# Swapping side chains on a minibinder for a DUF6221 protein

The target is a DUF6221 family protein from Nonomuraea, possibly a single domain of it: MSRLYDELSTREPGTATPSFDVQQARDMVAWLRTTLTGTQVLAERAEGGTVAWHIQASDHQFVDLASRLAGGSVMPVTYGGDQGAMMRRDAEHAVRHHPLHEYEIAKYHLSLLDQHAIQEEKIYRYDDGGGRGLVPFATCAYCDTGNPYEAPHMGYPCPTIRGLIHAHRDLPGFNPEWTEQ

The starting design is a helical minibinder of 68 residues: SPELERDREILREAIEIARELSEEVEEFFRRLLESGDETTIRANGRQAEAYMEEGDEILVEVFAEALR

Backbone model:
């Protein structure tokens, strides 16, 4: 007992990778899940959301979008009369990001969020009061799969989740502190 | 702060909307309002506001699906 305690007392605190606050990691993941789910819900409700969009044939700088239904029918997505509702470059972007495409991307990102789940651990370091002890530490279940004595603990968010958070940083409810660490 | 109080008012409205549509979503917002920290309240308030602009049913559908 005494010798083990003395040995622990002489170790440098914080030898493991610093971690995000566990509650902040939970908030981040919950926000991201709601955001990605929102993408899927909106895609499902969008006009022609189960099929791809295309630009209706035109050589104008303004064009309309349509979707091709099962059976070959064409459903207008936009209608701008003689010239079309959208500038061509905007329409080209919208076609690339049509609802079915965005649904599937969000589905994949949700799968990454599930795979890179928060794993709560305790590590030995200085606490906020200057003492030493085991404190909560958030890691990524996928990225931190090794023996705690053999692998460095990477704090949450891992690079994968950090990339997902950054990519969605302009959406409602994003907390700028999540990317300024 | 005025911004936090605004987000709390949005969550109160979200509770009223959810009460008629989903008991699970209503409980989520109620618990958040009662015991959530400032950061969580602001994030969810801004998200809820964005979906309310799309429609009450959309707000509830998004949060219900996210809670599963």
């Amino acid at each position: 007992m005494s010798r083990l305690y003395d040995e622990l007392s002489t170790r440098e605190p914080g030898t493991a990778t610093p971690s995000f606050d566990v509650q902040q990691a939970r908030d981040m993941v919950a926000w991201l899940r709601t955001t990605l789910t929102g993408t899927q819900v909106l895609a499902e409700r969008a006009e022609g959301g189960t099929v791809a969009w295309h630009i209706q044939a035109s050589d104008h700088q303004f064009v309309d979008l349509a979707s091709r239904l099962a059976g070959g029918s064409v459903m207008p997505v936009t209608y701008g009369g003689d010239q079309g509702a959208m500038m061509r470059r905007d329409a080209e972007h919208a076609v690339r990001h049509h609802p079915l495409h965005e649904y599937e991307i969000a589905k994949y990102h949700l799968s990454l969020l599930d795979q890179h789940a928060i794993q709560e651990e305790k590590i030995y370091r200085y606490d906020d009061g200057g003492g030493r002890g085991l404190v909560p530490f958030a890691t990524c279940a996928y990225c931190d799969t090794g023996n705690p004595y053999e692998a460095p603990h990477m704090g949450y968010p891992c690079p994968t989740i950090r990339g997902l958070i950054h990519a969605h940083r302009d959406l409602p409810g994003f907390n700028p502190e999540w990317t300024e660490q | 702060s005025p911004e936090l109080e605004r987000d709390r008012e949005i969550l109160r409205e979200a509770i009223e909307i959810a009460r008629e549509l989903s008991e699970e979503v209503e409980e989520f917002f109620r618990r958040l309002l009662e015991s959530g920290d400032e950061t969580t309240i602001r994030a969810n308030g801004r998200q809820a506001e964005a979906y309310m602009e799309e429609g009450d049913e959309i707000l509830v559908e998004v949060f219900a699906e996210a809670l599963r």

The binder lays its third and fourth helices along the target helix running through D27, W31, T34, G38, V41 and R45. Its third helix also reaches the target loop at P172 and G173. Every structure and binding outcome here comes from computation, not experiment.

Each design is compared with the template, the best design up to that point, beginning with the starting sequence.

## 1. Q47->H

Binder Q47, in helix 3, rests against target W31 and T34 and hydrogen-bonds to T35. With histidine there, predicted binding is much weaker, and no reliable pose emerges. The rigid ring may not fit where flexible glutamine does.

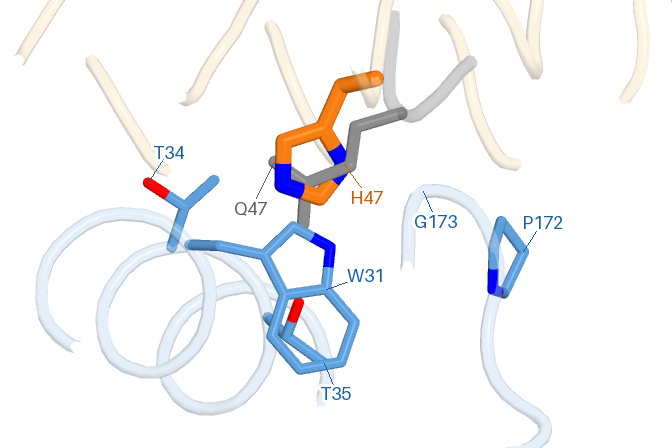
Q47->H near target W31, T34 and T35, with the old side chain gray, the new one orange and target residues blue. Each close-up shows one of several predicted models, with close polar atoms joined by dashes; the text goes by what most predictions agree on, which may be fewer bonds.

## 2. V62->W

In binder helix 4, V62 sits against target G38 and V41. Computed binding goes down sharply with tryptophan, leaving the placement uncertain. Glycine lets a neighboring helix come very close, so there is probably no room for a large ring.

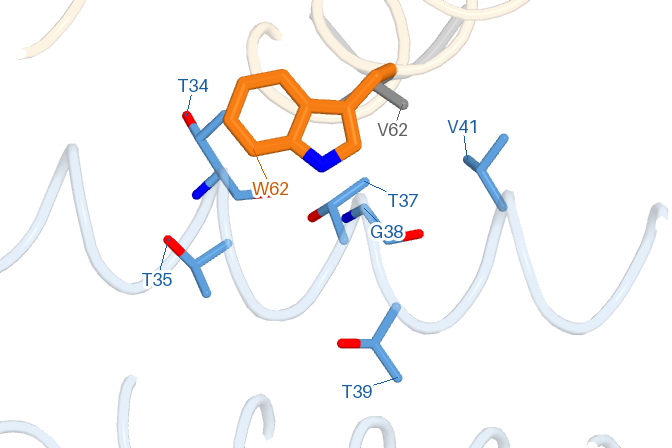
V62->W, overlaid on the earlier pose, by target G38 and V41.

## 3. Y51->E

Binder Y51, in helix 3, covers target G38. Glutamate greatly reduces predicted binding, and the complex cannot be modelled with confidence. The swap likely costs a flat packing surface while putting a charge where it has no partner.

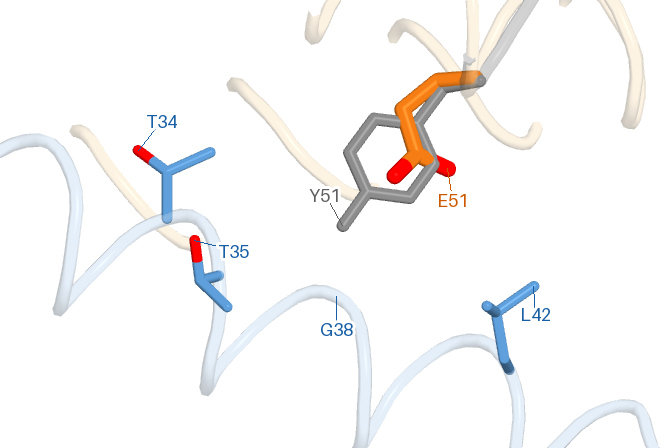
Y51->E, overlaid on the earlier pose, near target G38 and L42.

## 4. E57->Q

Binder E57, in helix 4, only grazes target R45. Predicted binding is essentially unchanged by glutamine. The contact stays just as faint, suggesting that this charge contributes little.

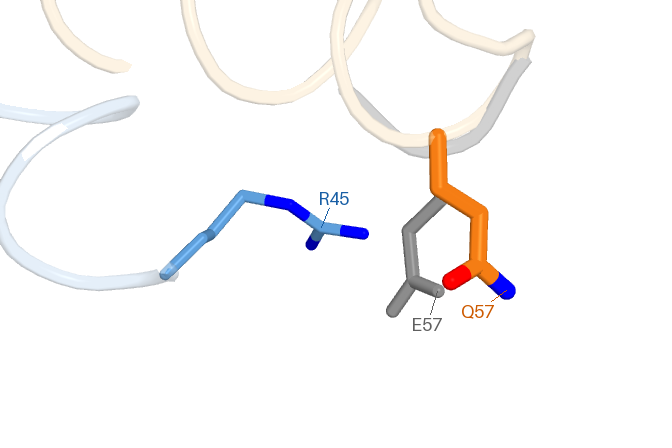
E57->Q beside target R45.

## 5. Q47->V and I58->A

This design shortens binder Q47, by target W31, T34 and T35, and binder I58, which lies against L42 and R45 from helix 4. Computed binding goes far down, with no dependable pose. Lost packing is a plausible cause, but this design alone cannot separate the swaps.

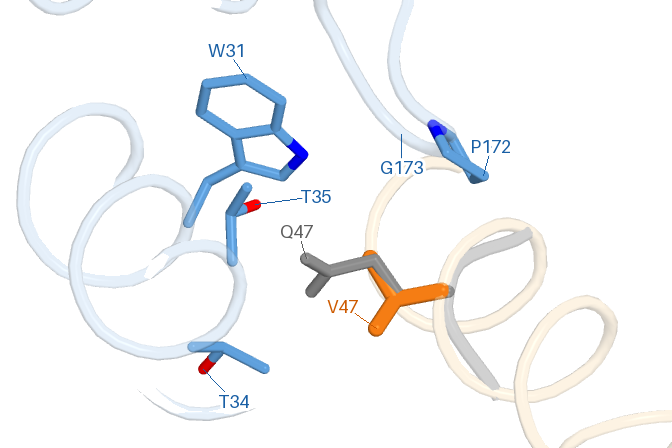
Q47->V, overlaid on the earlier pose, near target W31, T34 and T35.

## 6. E65->R

Binder E65, in helix 4, leans on target T37. Arginine makes predicted binding stronger, and this design becomes the template. R65 keeps the T37 contact and adds a salt bridge to target E44. A long, positive side chain apparently suits this acidic edge.

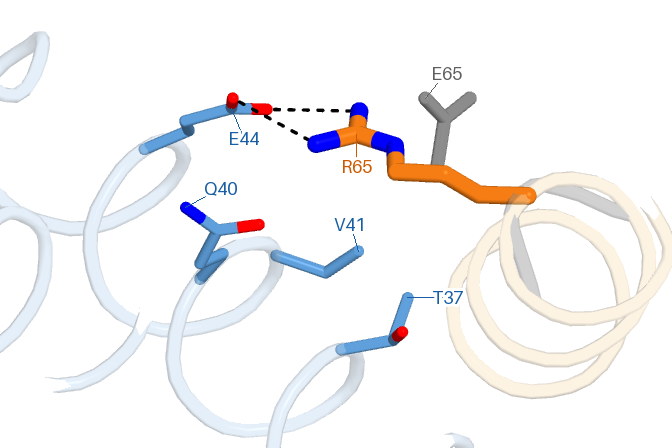
E65->R with target T37 and E44.

## 7. I58->A

Now binder I58, which touches target L42 and R45, is trimmed alone. Predicted binding is about the same, so the template keeps isoleucine. A58 still meets R45, and binder Y51 takes up the L42 contact, perhaps compensating. This points to Q47->V as the likelier problem in design 5, although the template has since changed.

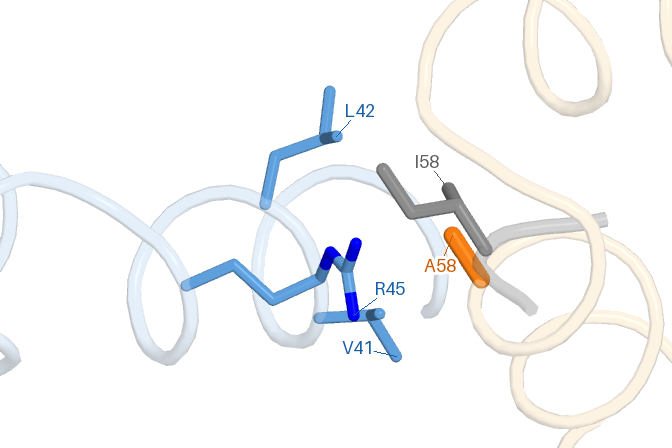
I58->A near target L42 and R45.

## 8. F28->Y and D37->N

Binder F28, in helix 2, has no lasting target contact, while D37, in a binder loop, lies near the like-charged target D27. Predicted binding is improved, and both swaps enter the template. Y28 still makes no consistent contact, and N37 just brushes target Q23 and D27. Relief of charge repulsion is a reasonable explanation, but neither swap is isolated here.

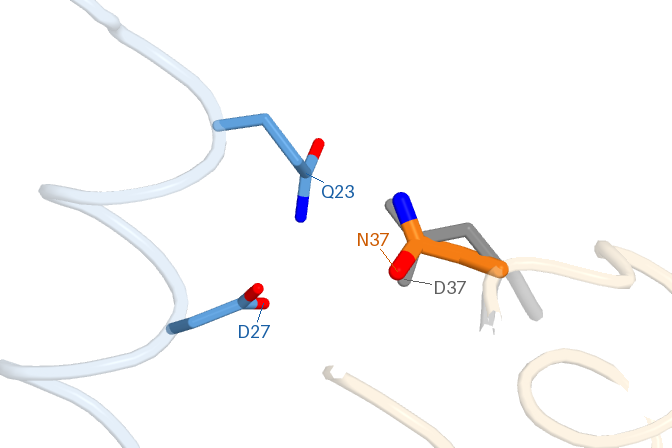
D37->N by target Q23 and D27.

## 9. Q47->L

In this template, binder Q47 lies against target W31 and T34, hydrogen-bonding to T35 and the W31 backbone. Leucine leaves predicted binding roughly unchanged and is not kept. L47 retains the packing without the hydrogen bonds, while binder R65 leaves target T37. Nonpolar contact from a similarly sized side chain seems able to replace those bonds.

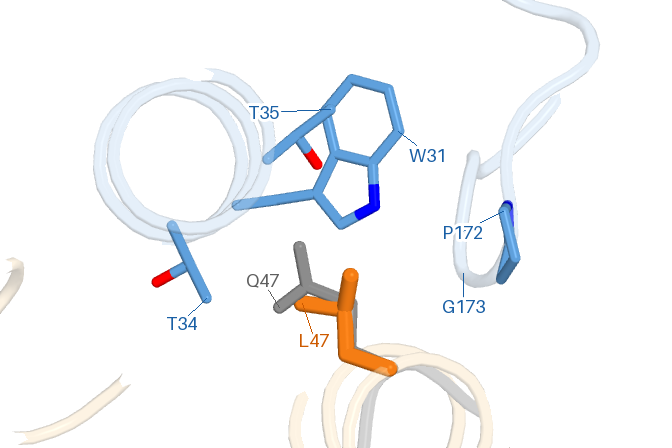
Q47->L among target W31, T34 and T35.

## 10. Q47->D

Aspartate now takes the place of the same glutamine, beside target W31, T34 and T35. Predicted binding is far weaker. D47 touches only W31, and binder R46 loses target G173, though binder V62 gains T34. With glutamine and leucine both accommodated, the site appears to need some reach, flexibility and no charge.

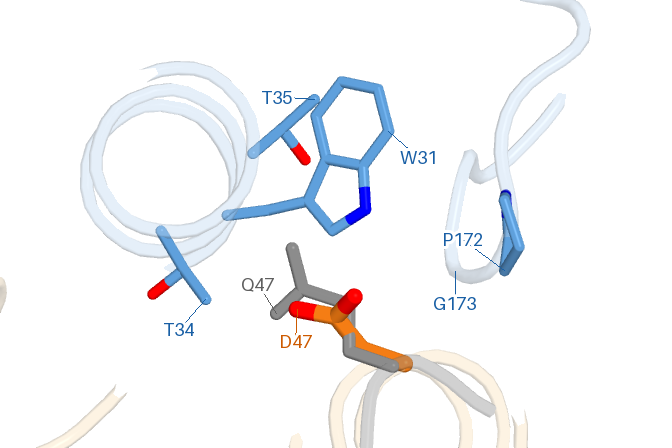
Q47->D among target W31, T34 and T35.

## 11. T40->L

Binder T40, in helix 3, hydrogen-bonds to target D27. Computed binding goes up with leucine, making this the new template. L40 gives up that bond and nestles against target L8 and A30. Binder helix 2 also engages, with Y28 on target L4 and L8 and R31 on Y5, although Q47 loses its packing against T34. The gain probably comes from extending the interface onto the target's hydrophobic N-terminal helix.

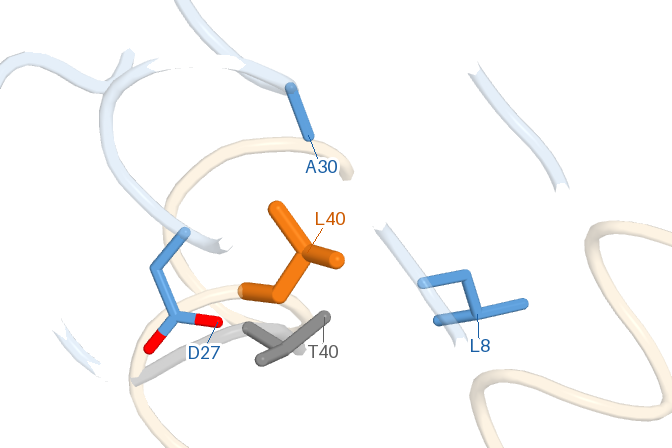
T40->L, with the old binder overlaid on the new pose, near target L8, D27 and A30.

## 12. Y28->F

Binder Y28 now lies on target L4 and L8. Removing its hydroxyl strongly reduces predicted binding, so tyrosine stays. F28 shifts to target Y5 and L8, binder L40 moves from A30 to D27, and Q47 loses a hydrogen bond to T34. Tyrosine may help seat this end of the binder, but the contacts do not show why the hydroxyl matters.

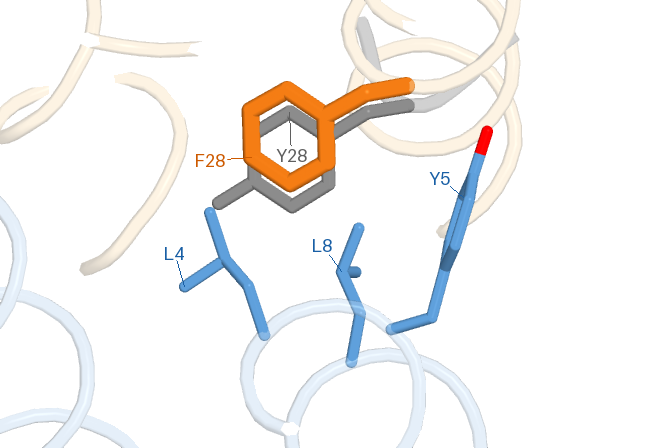
Y28->F against target L4, Y5 and L8.

## 13. Y51->A and E57->R

Binder Y51 covers target G38, and binder E57 is barely within reach of R45. With both swapped, predicted binding is weaker. Neither new residue holds a target contact, and binder I58 loses L42 while V62 loses T37. Removing the ring could loosen the packing, and R57 could repel target R45, but their shares are unknown.

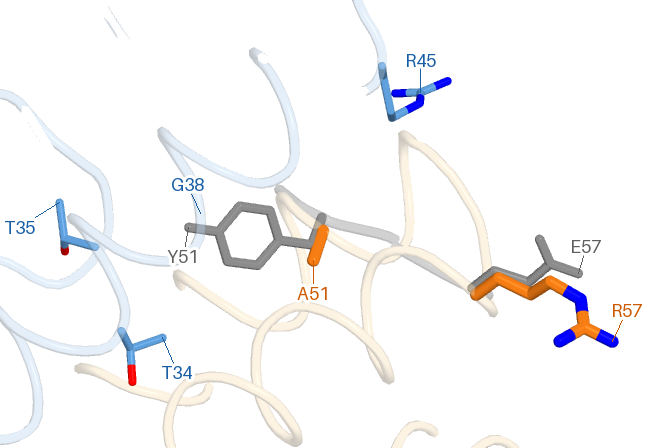
Y51->A and E57->R near target G38 and R45.

## 14. Y28->F and A43->N

Binder Y28 contacts target L4 and L8, while A43, in helix 3, tucks against W31 and G173. Computed binding goes down steeply. F28 makes no lasting contact, N43 only skims target G173, N175 and W178, and binder N37 loses a hydrogen bond to D27. Asparagine may crowd the site, but Y28->F alone already causes a large drop.

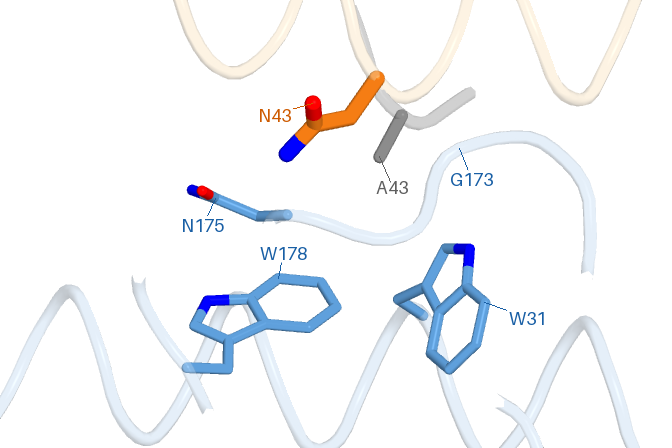
A43->N near target W31, G173, N175 and W178.

## 15. R31->F

Binder R31, in helix 2, rests on target Y5. Phenylalanine reduces predicted binding. F31 reaches both Y5 and L8, but binder L32 loses L8, L40 loses A30 and A43 loses W31. The ring seems to win its contact by displacing others.

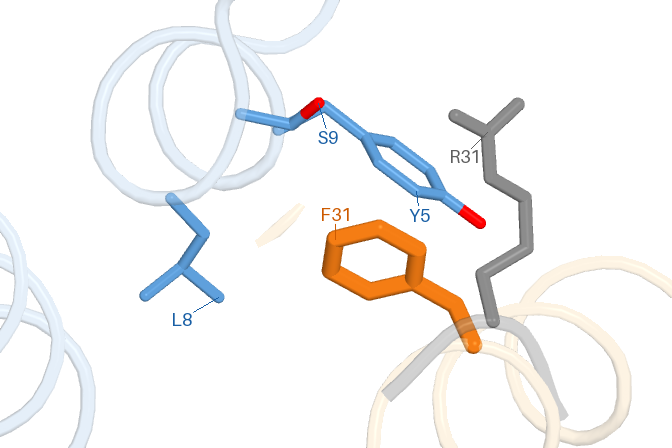
R31->F by target Y5 and L8.

## 16. R31->I

The same arginine on target Y5 becomes isoleucine. Predicted binding is about level, and the template stays. I31 touches Y5 and L8, and binder E27 also reaches Y5. The smaller side chain apparently fits without the disruption seen with phenylalanine, so the positive charge looks dispensable.

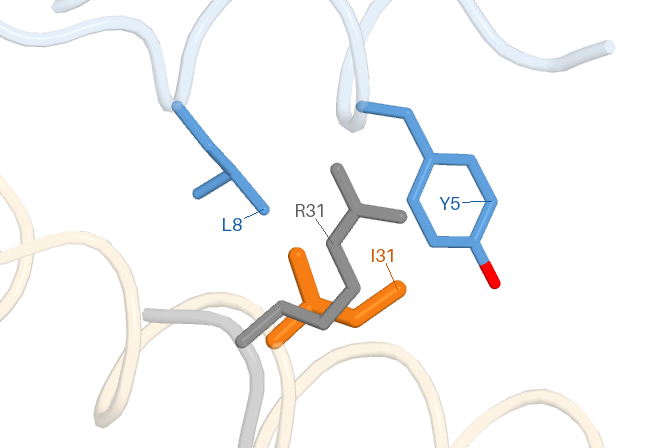
R31->I by target Y5 and L8.

## The resulting design

The best design overall is design 11: SPELERDREILREAIEIARELSEEVEEYFRRLLESGNETLIRANGRQAEAYMEEGDEILVEVFARALR

It carries F28->Y, D37->N, T40->L and E65->R. Predicted binding is much stronger than at the start, and the interface is modelled with confidence.

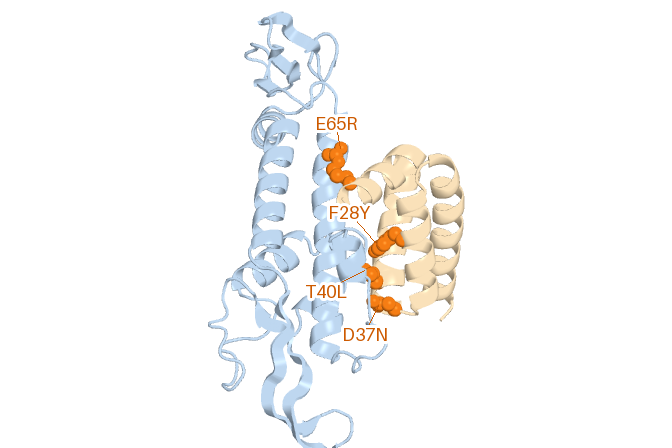
The final complex, with the target pale blue, the binder pale orange and side chains that differ from the start as orange spheres.

## What this target wants from a binder

At the center, the predictions favor close, uncharged packing along the target helix from W31 to V41. Binder position 47 suits glutamine or leucine, but not histidine, aspartate or, probably, valine. Position 62 favors compact valine over tryptophan, and Y51 is best kept over target G38, since both designs replacing it lose predicted binding.

Toward target L4, Y5, L8 and A30, the predictions favor leucine at binder position 40 and, alongside it, tyrosine rather than phenylalanine at 28. Position 31 accepts arginine or isoleucine, while phenylalanine is best avoided.

At the edges, they favor arginine at binder position 65, opposite target E44, and possibly a neutral residue at 37, beside target D27. Binder positions 57 and 58 are more forgiving, tolerating glutamine and alanine respectively.